The target is a DUF86 domain-containing protein from Alphaproteobacteria.

Target sequence: MTANRLPDYLDHMRLAASEALDFLEGSSFNTFAEDRRTQKAVFMSLIFIGEAAARILERFPDFTAAHPEIAWVEMRGMRNRLTHVYFEVDLAIIWNTVQQELPRLLRSLEPQ

Starting minibinder, 66 residues: MKEKLRKRFKEFLKENGIDEELYDEYFEKAWKEIEELGFDDLSEELLIYFLKEKGLMWQLDAEEEQ

Co-folded model of the target and the binder:
Amino acid sequence: MTANRLPDYLDHMRLAASEALDFLEGSSFNTFAEDRRTQKAVFMSLIFIGEAAARILERFPDFTAAHPEIAWVEMRGMRNRLTHVYFEVDLAIIWNTVQQELPRLLRSLEPQ
Amino acid sequence: MKEKLRKRFKEFLKENGIDEELYDEYFEKAWKEIEELGFDDLSEELLIYFLKEKGLMWQLDAEEEQ
Repeated sequence: MTANRLPDYLDHMRLAASEALDFLEGSSFNTFAEDRRTQKAVFMSLIFIGEAAARILERFPDFTAAHPEIAWVEMRGMRNRLTHVYFEVDLAIIWNTVQQELPRLLRSLEPQ
Repeated sequence: MKEKLRKRFKEFLKENGIDEELYDEYFEKAWKEIEELGFDDLSEELLIYFLKEKGLMWQLDAEEEQ
């Protein structure tokens, strides 16, 4: 088996982005802000997106340089913030990330 | 719940060709993360999603380092 795992990391990223959008489908910010289980499911998805971004940044820097439209470093930063449970989580930032950034990410990751 | 998820996770790893020696190690690592992040009150389906993604990511990491 050839060892190029970039497509697999990208597949993980696409799946996690789709899941986060599905978790919030039909929700308002107020509903999201009061639903701790949905918040955690969204956190899971964003953490996975950031983990994949971190691996791609580290192992495939030519690919990330060729795709500056994808916010690699910002996604890694979001994962770092979410995994430090003693830091305050800003739900408005999470909400806007899912609503505004993930659809753009998915379009950028569409296979040809 | 935990033992049911352990069984489902091991079946998943087997289907993906992961070495049986790693099954309990990967499960316990992933379960520790679930507890540390406070995810243990999530549905079985979300928990198995988490477990599957961690297991696959760790396998990909190991293969890339070789």

Nothing here has been measured; the structures and all effects on binding are a model's predictions.

Round 1 tries L46F, in helix 3 of the binder, and the predicted verdict is neutral. The leucine rests against the target's F23 and A41. The phenylalanine keeps both and reaches the target's R37 and M44, while binder F39 picks up target I47. There seems to be room for a ring, but the extra contact brings no clear benefit, so the starting design remains the running best.

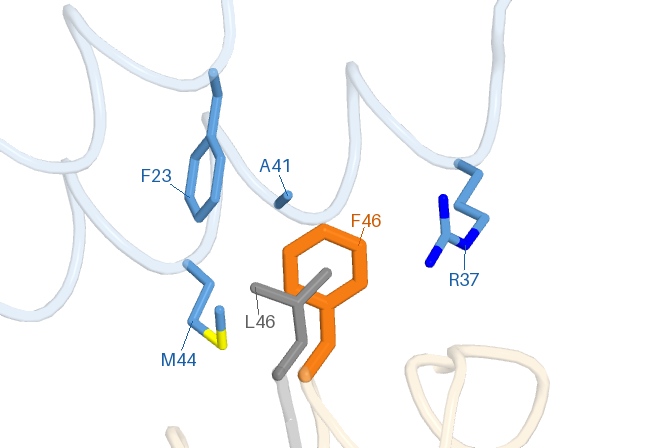
L46F, with the old side chain in gray, the new one in orange, and target residues F23, R37, A41 and M44 in blue. Throughout, dashed lines are the polar contacts of just the one model drawn; the text follows the consensus of the predictions, so the two can differ.

In round 2, with F50E in helix 3, predicted binding is weaker than for the running best. F50 lies on the target's M44 and F48, and the glutamate variant cannot be placed with confidence. The likely problem is that a carboxylate pays heavily to shed its water, and neither a methionine nor a phenylalanine can compensate it.

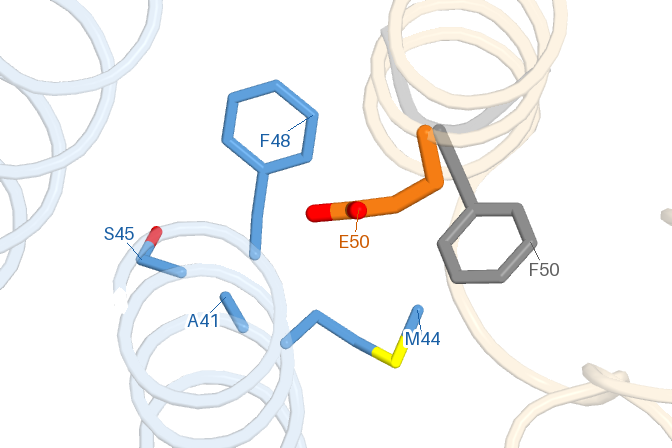
F50E beside the target's A41, M44, S45 and F48.

Round 3's L60Y, further along helix 3, is predicted to impair binding. The leucine fits among the target's R5, D8 and Y9, where the arginine's carbon chain and the tyrosine ring offer nonpolar surface. No reliable complex emerges for the variant, so I can only suspect that a long, rigid ring is too much for this spot.

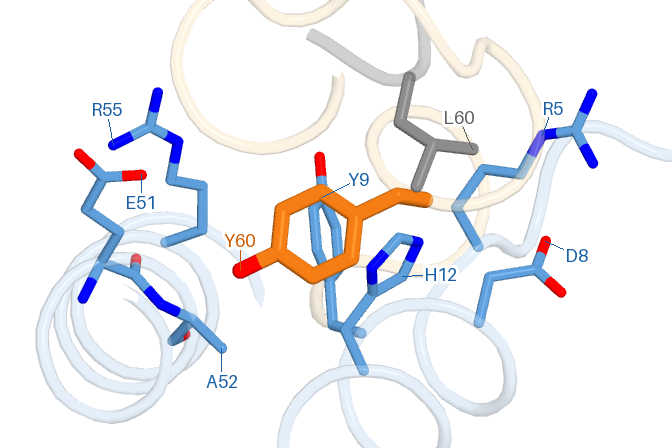
L60Y laid onto the earlier design's pose, with target residues including R5, D8, Y9 and H12.

Round 4 tests F50L, and the computed verdict is a loss. Leucine is hydrophobic, like the target's M44 and F48 that the original ring touches, yet the binding mode becomes uncertain. Charge therefore cannot be the whole story at this position. The patch probably needs the reach or the flat face of an aromatic ring.

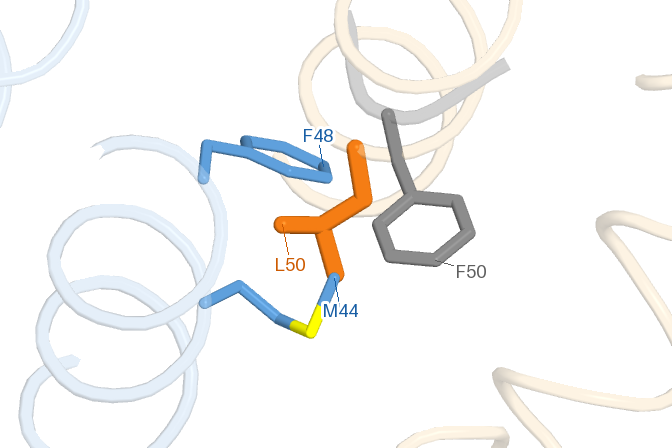
F50L next to the target's M44 and F48.

With F39I and L42Y together in round 5, binding is expected to be weaker than for the running best. Both original residues sit in the binder's loop between helices 2 and 3, and both lean on the target's K40 and M44. Trading one ring for a branched side chain while adding another nearby may spoil the loop's fit, but there is no dependable pose, and the blame cannot be divided.

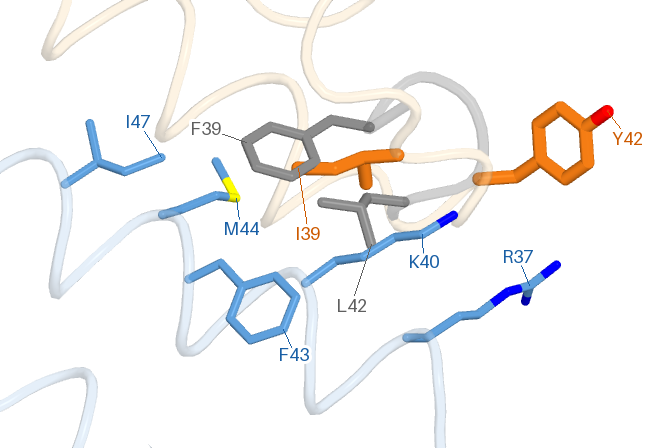
F39I and L42Y superimposed on the earlier pose, with the target's R37, K40, F43, M44 and I47.

In round 6, the model suggests that L60K impairs binding. Of the leucine's target neighbours, D8 could attract a lysine, R5 could repel it, and Y9 offers a ring to lie against. The variant does not settle into a convincing complex. As with tyrosine, the simplest reading is that this position prefers a compact hydrophobic side chain.

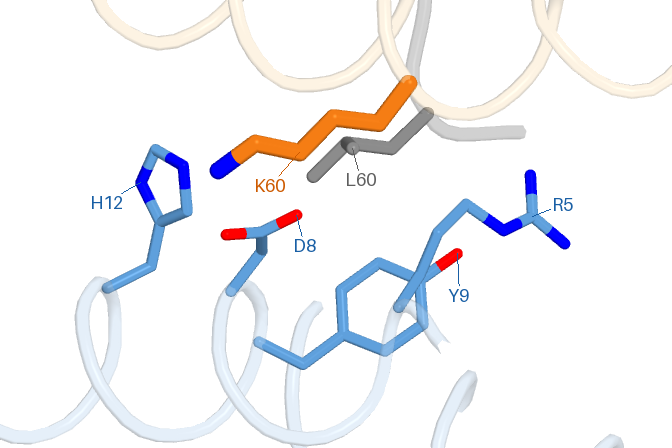
L60K among the target's R5, D8, Y9 and H12.

Round 7 makes G38V, in the loop just after helix 2, and the predicted verdict is a loss. The glycine's backbone hydrogen-bonds to the target's K40, whereas the valine variant has no trustworthy placement. Glycine allows backbone angles that a beta-branched residue resists, so valine may distort the turn that presents this bond.

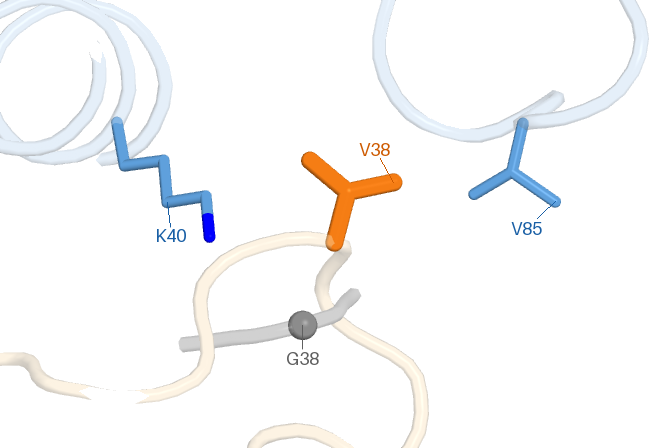
G38V laid onto the earlier pose, near the target's K40 and V85.

With K54Y and L60Y in helix 3, round 8 gives weaker modelled binding than the running best. Binder K54 lies along target F48 and forms a salt bridge with target E51, which tyrosine cannot reproduce. The new contacts are too uncertain to read. Since L60Y is already unfavorable alone, this says little about K54Y itself.

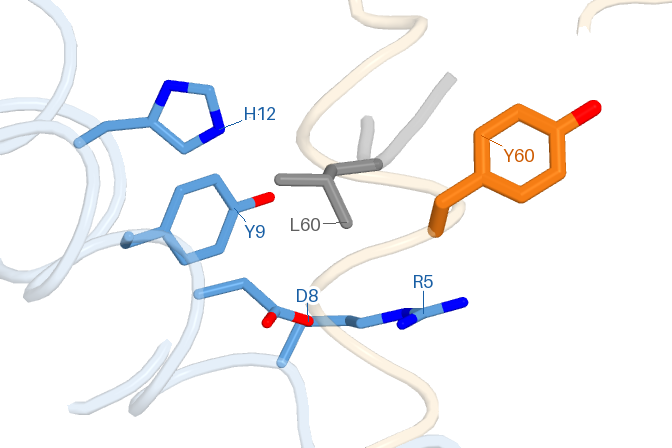
L60Y from the paired edit, overlaid on the earlier pose with the target's R5, D8, Y9 and H12.

Round 9's E36V, in helix 2, is expected to impair binding. The glutamate only grazes the target's V85, and the variant yields no secure pose, so the contacts do not explain the result. Valine's poorer tendency to form helix is one possibility.

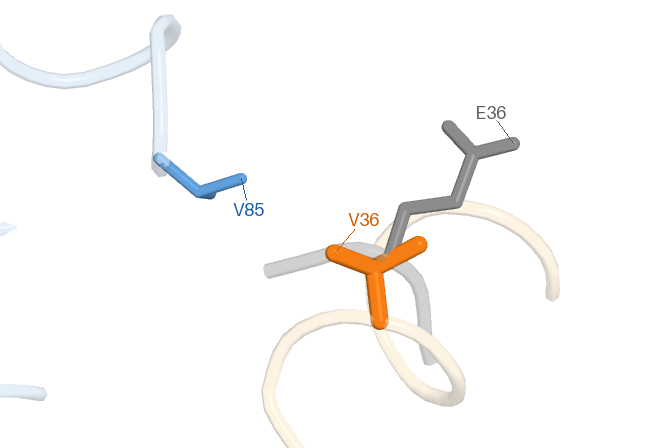
E36V superimposed on the earlier pose, beside the target's V85.

Round 10 combines L42A in the loop with E63D in helix 3, and the computed verdict is neutral. Alanine only brushes the target's K40 and M44, where leucine makes firm contact, while binder F39 gains target I47. The aspartate keeps the salt bridge to target R5 and also lies against that residue. Either both edits are tolerated or their effects cancel. The starting design is still the running best.

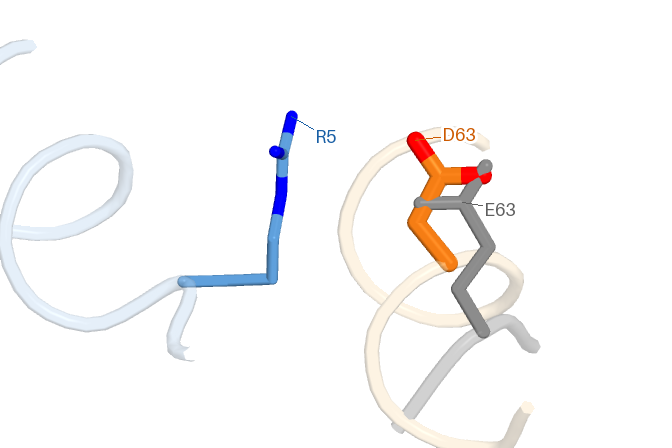
E63D next to the target's R5.

In round 11, with S43D in the loop before helix 3, predicted binding is far stronger than for the running best. The serine has no consistent partner, but the aspartate forms a salt bridge with the target's R37. Nearby, binder L46 now touches that same arginine, and binder Y49 reaches target F23. The new charge pair plausibly anchors the loop and helps seat the start of the helix. S43D is carried forward.

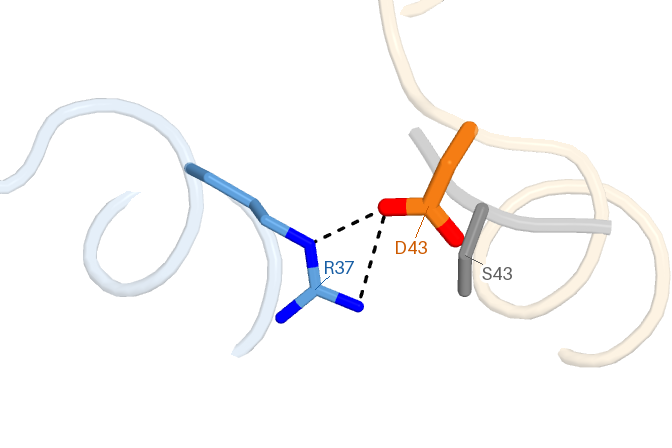
S43D beside the target's R37.

Round 12's K54M, made on this new running best, is predicted to impair binding. Methionine preserves the lysine's contact with target F48 but gives up the salt bridge to target E51. This is a fairly clean comparison, because the nonpolar stem stays and the charge goes. It suggests that the lysine's charged tip matters.

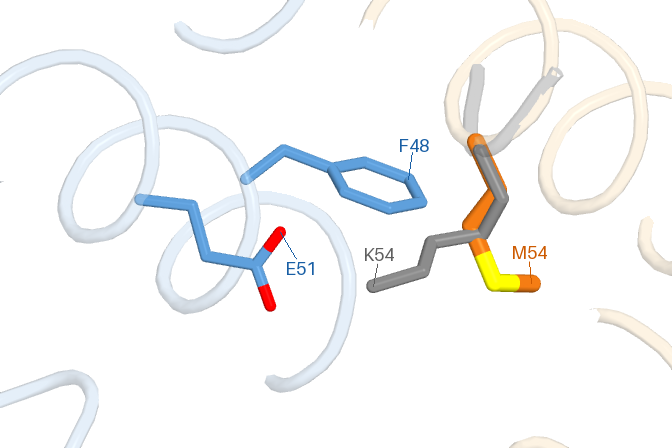
K54M with the target's F48 and E51.

Round 13 tries F50N, and the modelled verdict is a loss. Asparagine still touches the target's M44 and F48, but binder K54 loses its hold on target F48 and E51. Binder L37 gains a backbone hydrogen bond to target Y86, and binder E33 is no longer close to the like-charged target E51, yet these evidently do not compensate. A small amide probably covers the patch poorly, and the ring may also help position the neighbouring lysine.

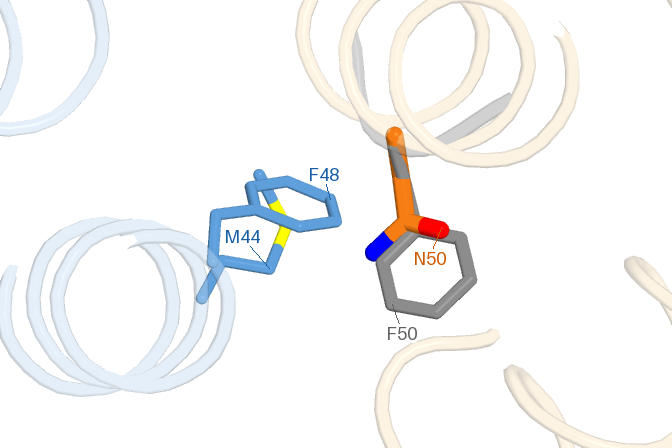
F50N against the target's M44 and F48.

With F50Y in round 14, computed binding is about the same as for the running best. Tyrosine keeps the contacts with target M44 and F48. Elsewhere, binder E53 settles against target H12, and binder E33 is again clear of target E51. Of the replacements tried here, only this aromatic one holds level, which argues that the ring matters and the hydroxyl adds little. F50 stays.

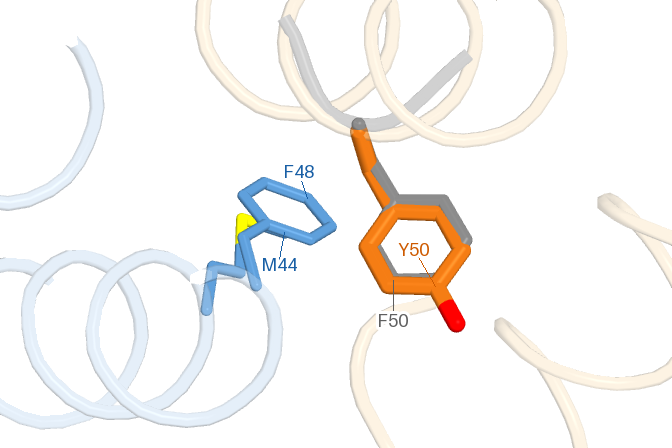
F50Y alongside the target's M44 and F48.

In round 15, D43E is expected to impair binding. Glutamate retains the salt bridge to target R37 and adds side-chain contact with it, while target H12 gains binder E53 as a packing partner and loses binder L56. These changes do not clearly account for the loss. Perhaps the shorter, less flexible aspartate holds the loop at a better distance, and it remains in the design.

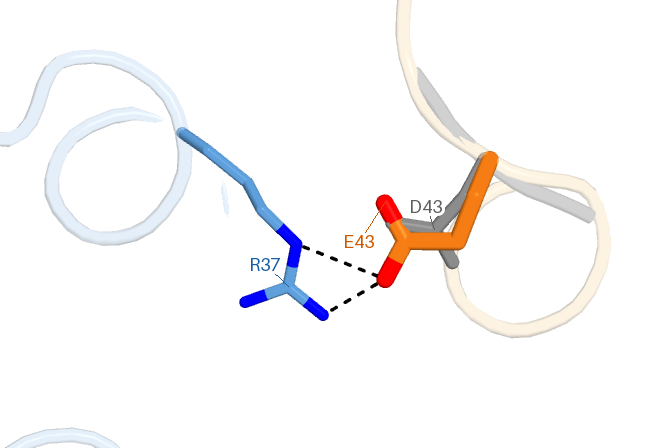
D43E near the target's R37.

Round 16 tests E63L, near the end of helix 3, and the predicted verdict is a gain. A salt bridge with the target's R5 gives way to nonpolar contact with the same residue. Ion pairs near an interface's edge can be worth little, and leucine may do better against the arginine's carbon chain. It also favors helix and thins out the binder's crowded acidic tail, either of which could help. E63L joins S43D in the running best.

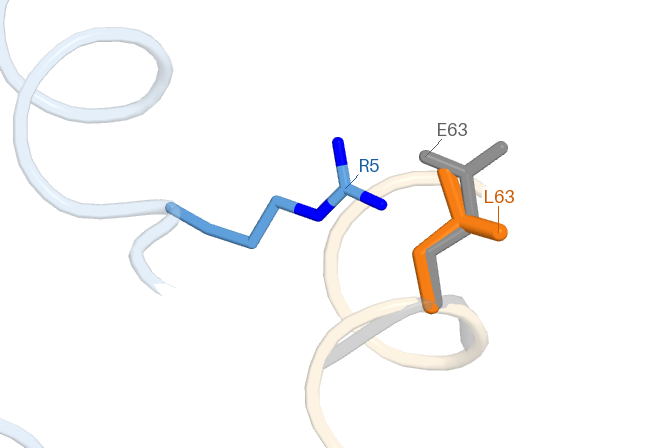
E63L beside the target's R5.

With E53M and L60I in helix 3, round 17 gives stronger predicted binding than the running best. E53 hydrogen-bonds to target H12 and touches target F48. Methionine keeps F48, bonds to H12 through its backbone, and spreads across the target's H12, L15 and A16. Isoleucine meets target D8 and Y9 just as the leucine does, and binder M57 gains contact with target E51. The broader hydrophobic coverage makes E53M a tempting explanation, but neither edit is tested alone. Both are carried forward.

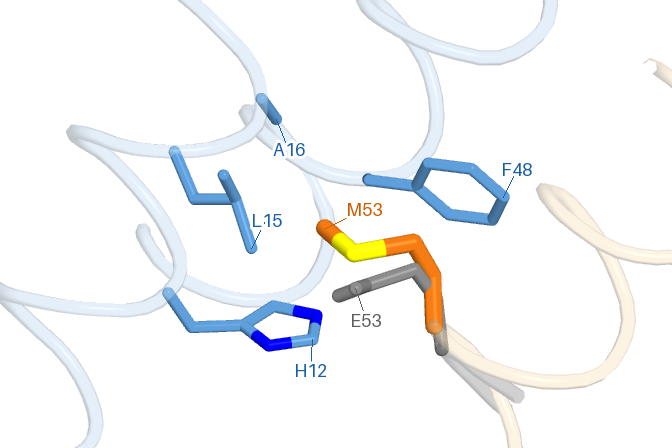
E53M among the target's H12, L15, A16 and F48.

Round 18 pairs L37M in helix 2 with Y49R in helix 3, and together they are predicted to impair binding. Methionine reproduces the leucine's contacts with target I47 and T83 and its backbone hydrogen bond to target Y86. Arginine stays against the target's E19 and F23 and adds a salt bridge to E19, but loses the tyrosine's contacts with target M44 and F48 and its hydrogen bond to target S45. Binder L42 picks up target M44. Losing the ring looks the likelier cause, though the pairing leaves that unproven, and neither edit is kept.

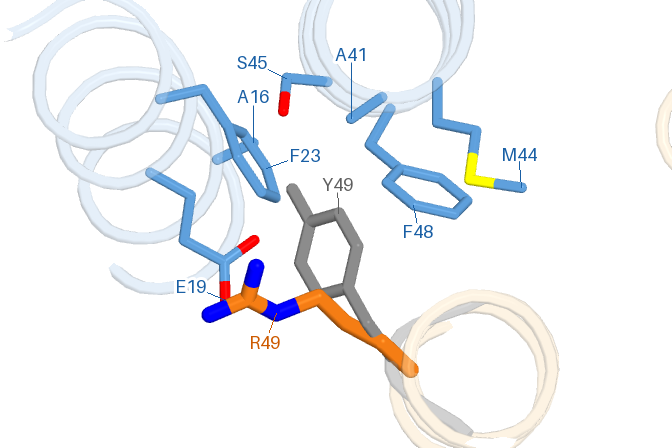
Y49R with target residues including E19, F23, M44, S45 and F48.

The overall best is the design from round 17, which carries S43D, E53M, L60I and E63L. Its interface is modelled with confidence, and it is predicted to bind far better than the starting design.

Final sequence: MKEKLRKRFKEFLKENGIDEELYDEYFEKAWKEIEELGFDDLDEELLIYFLKMKGLMWQIDALEEQ

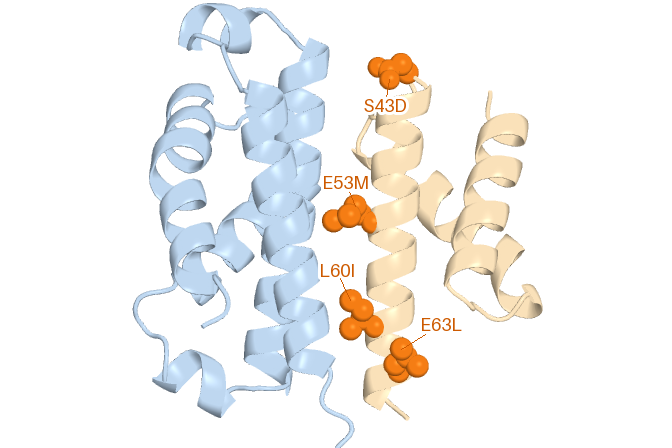
The whole final complex, with the target in pale blue, the binder in pale orange, and side chains that differ from the start as orange spheres.

For this target, the predictions favor a helix that covers the nonpolar surface around its M44 and F48, with well-placed charges alongside. On the binder, that means phenylalanine or tyrosine at 50 and probably a retained tyrosine at 49. Position 60 suits leucine or isoleucine, the latter favored in combination with methionine at 53, and position 63 does better with leucine than with glutamate against target R5. The charges with the clearest support are aspartate at 43, facing target R37, and lysine at 54, facing target E51. The loop is best left with G38, and probably F39, next to target K40.

The predictions argue against nonaromatic residues at binder position 50, tyrosine or lysine at 60, and valine at 36 or 38, and against lengthening the acid at 43 or removing the charge at 54. They also favor judging each salt bridge in its own setting, since the largest predicted gain comes with making one and another gain comes with giving one up.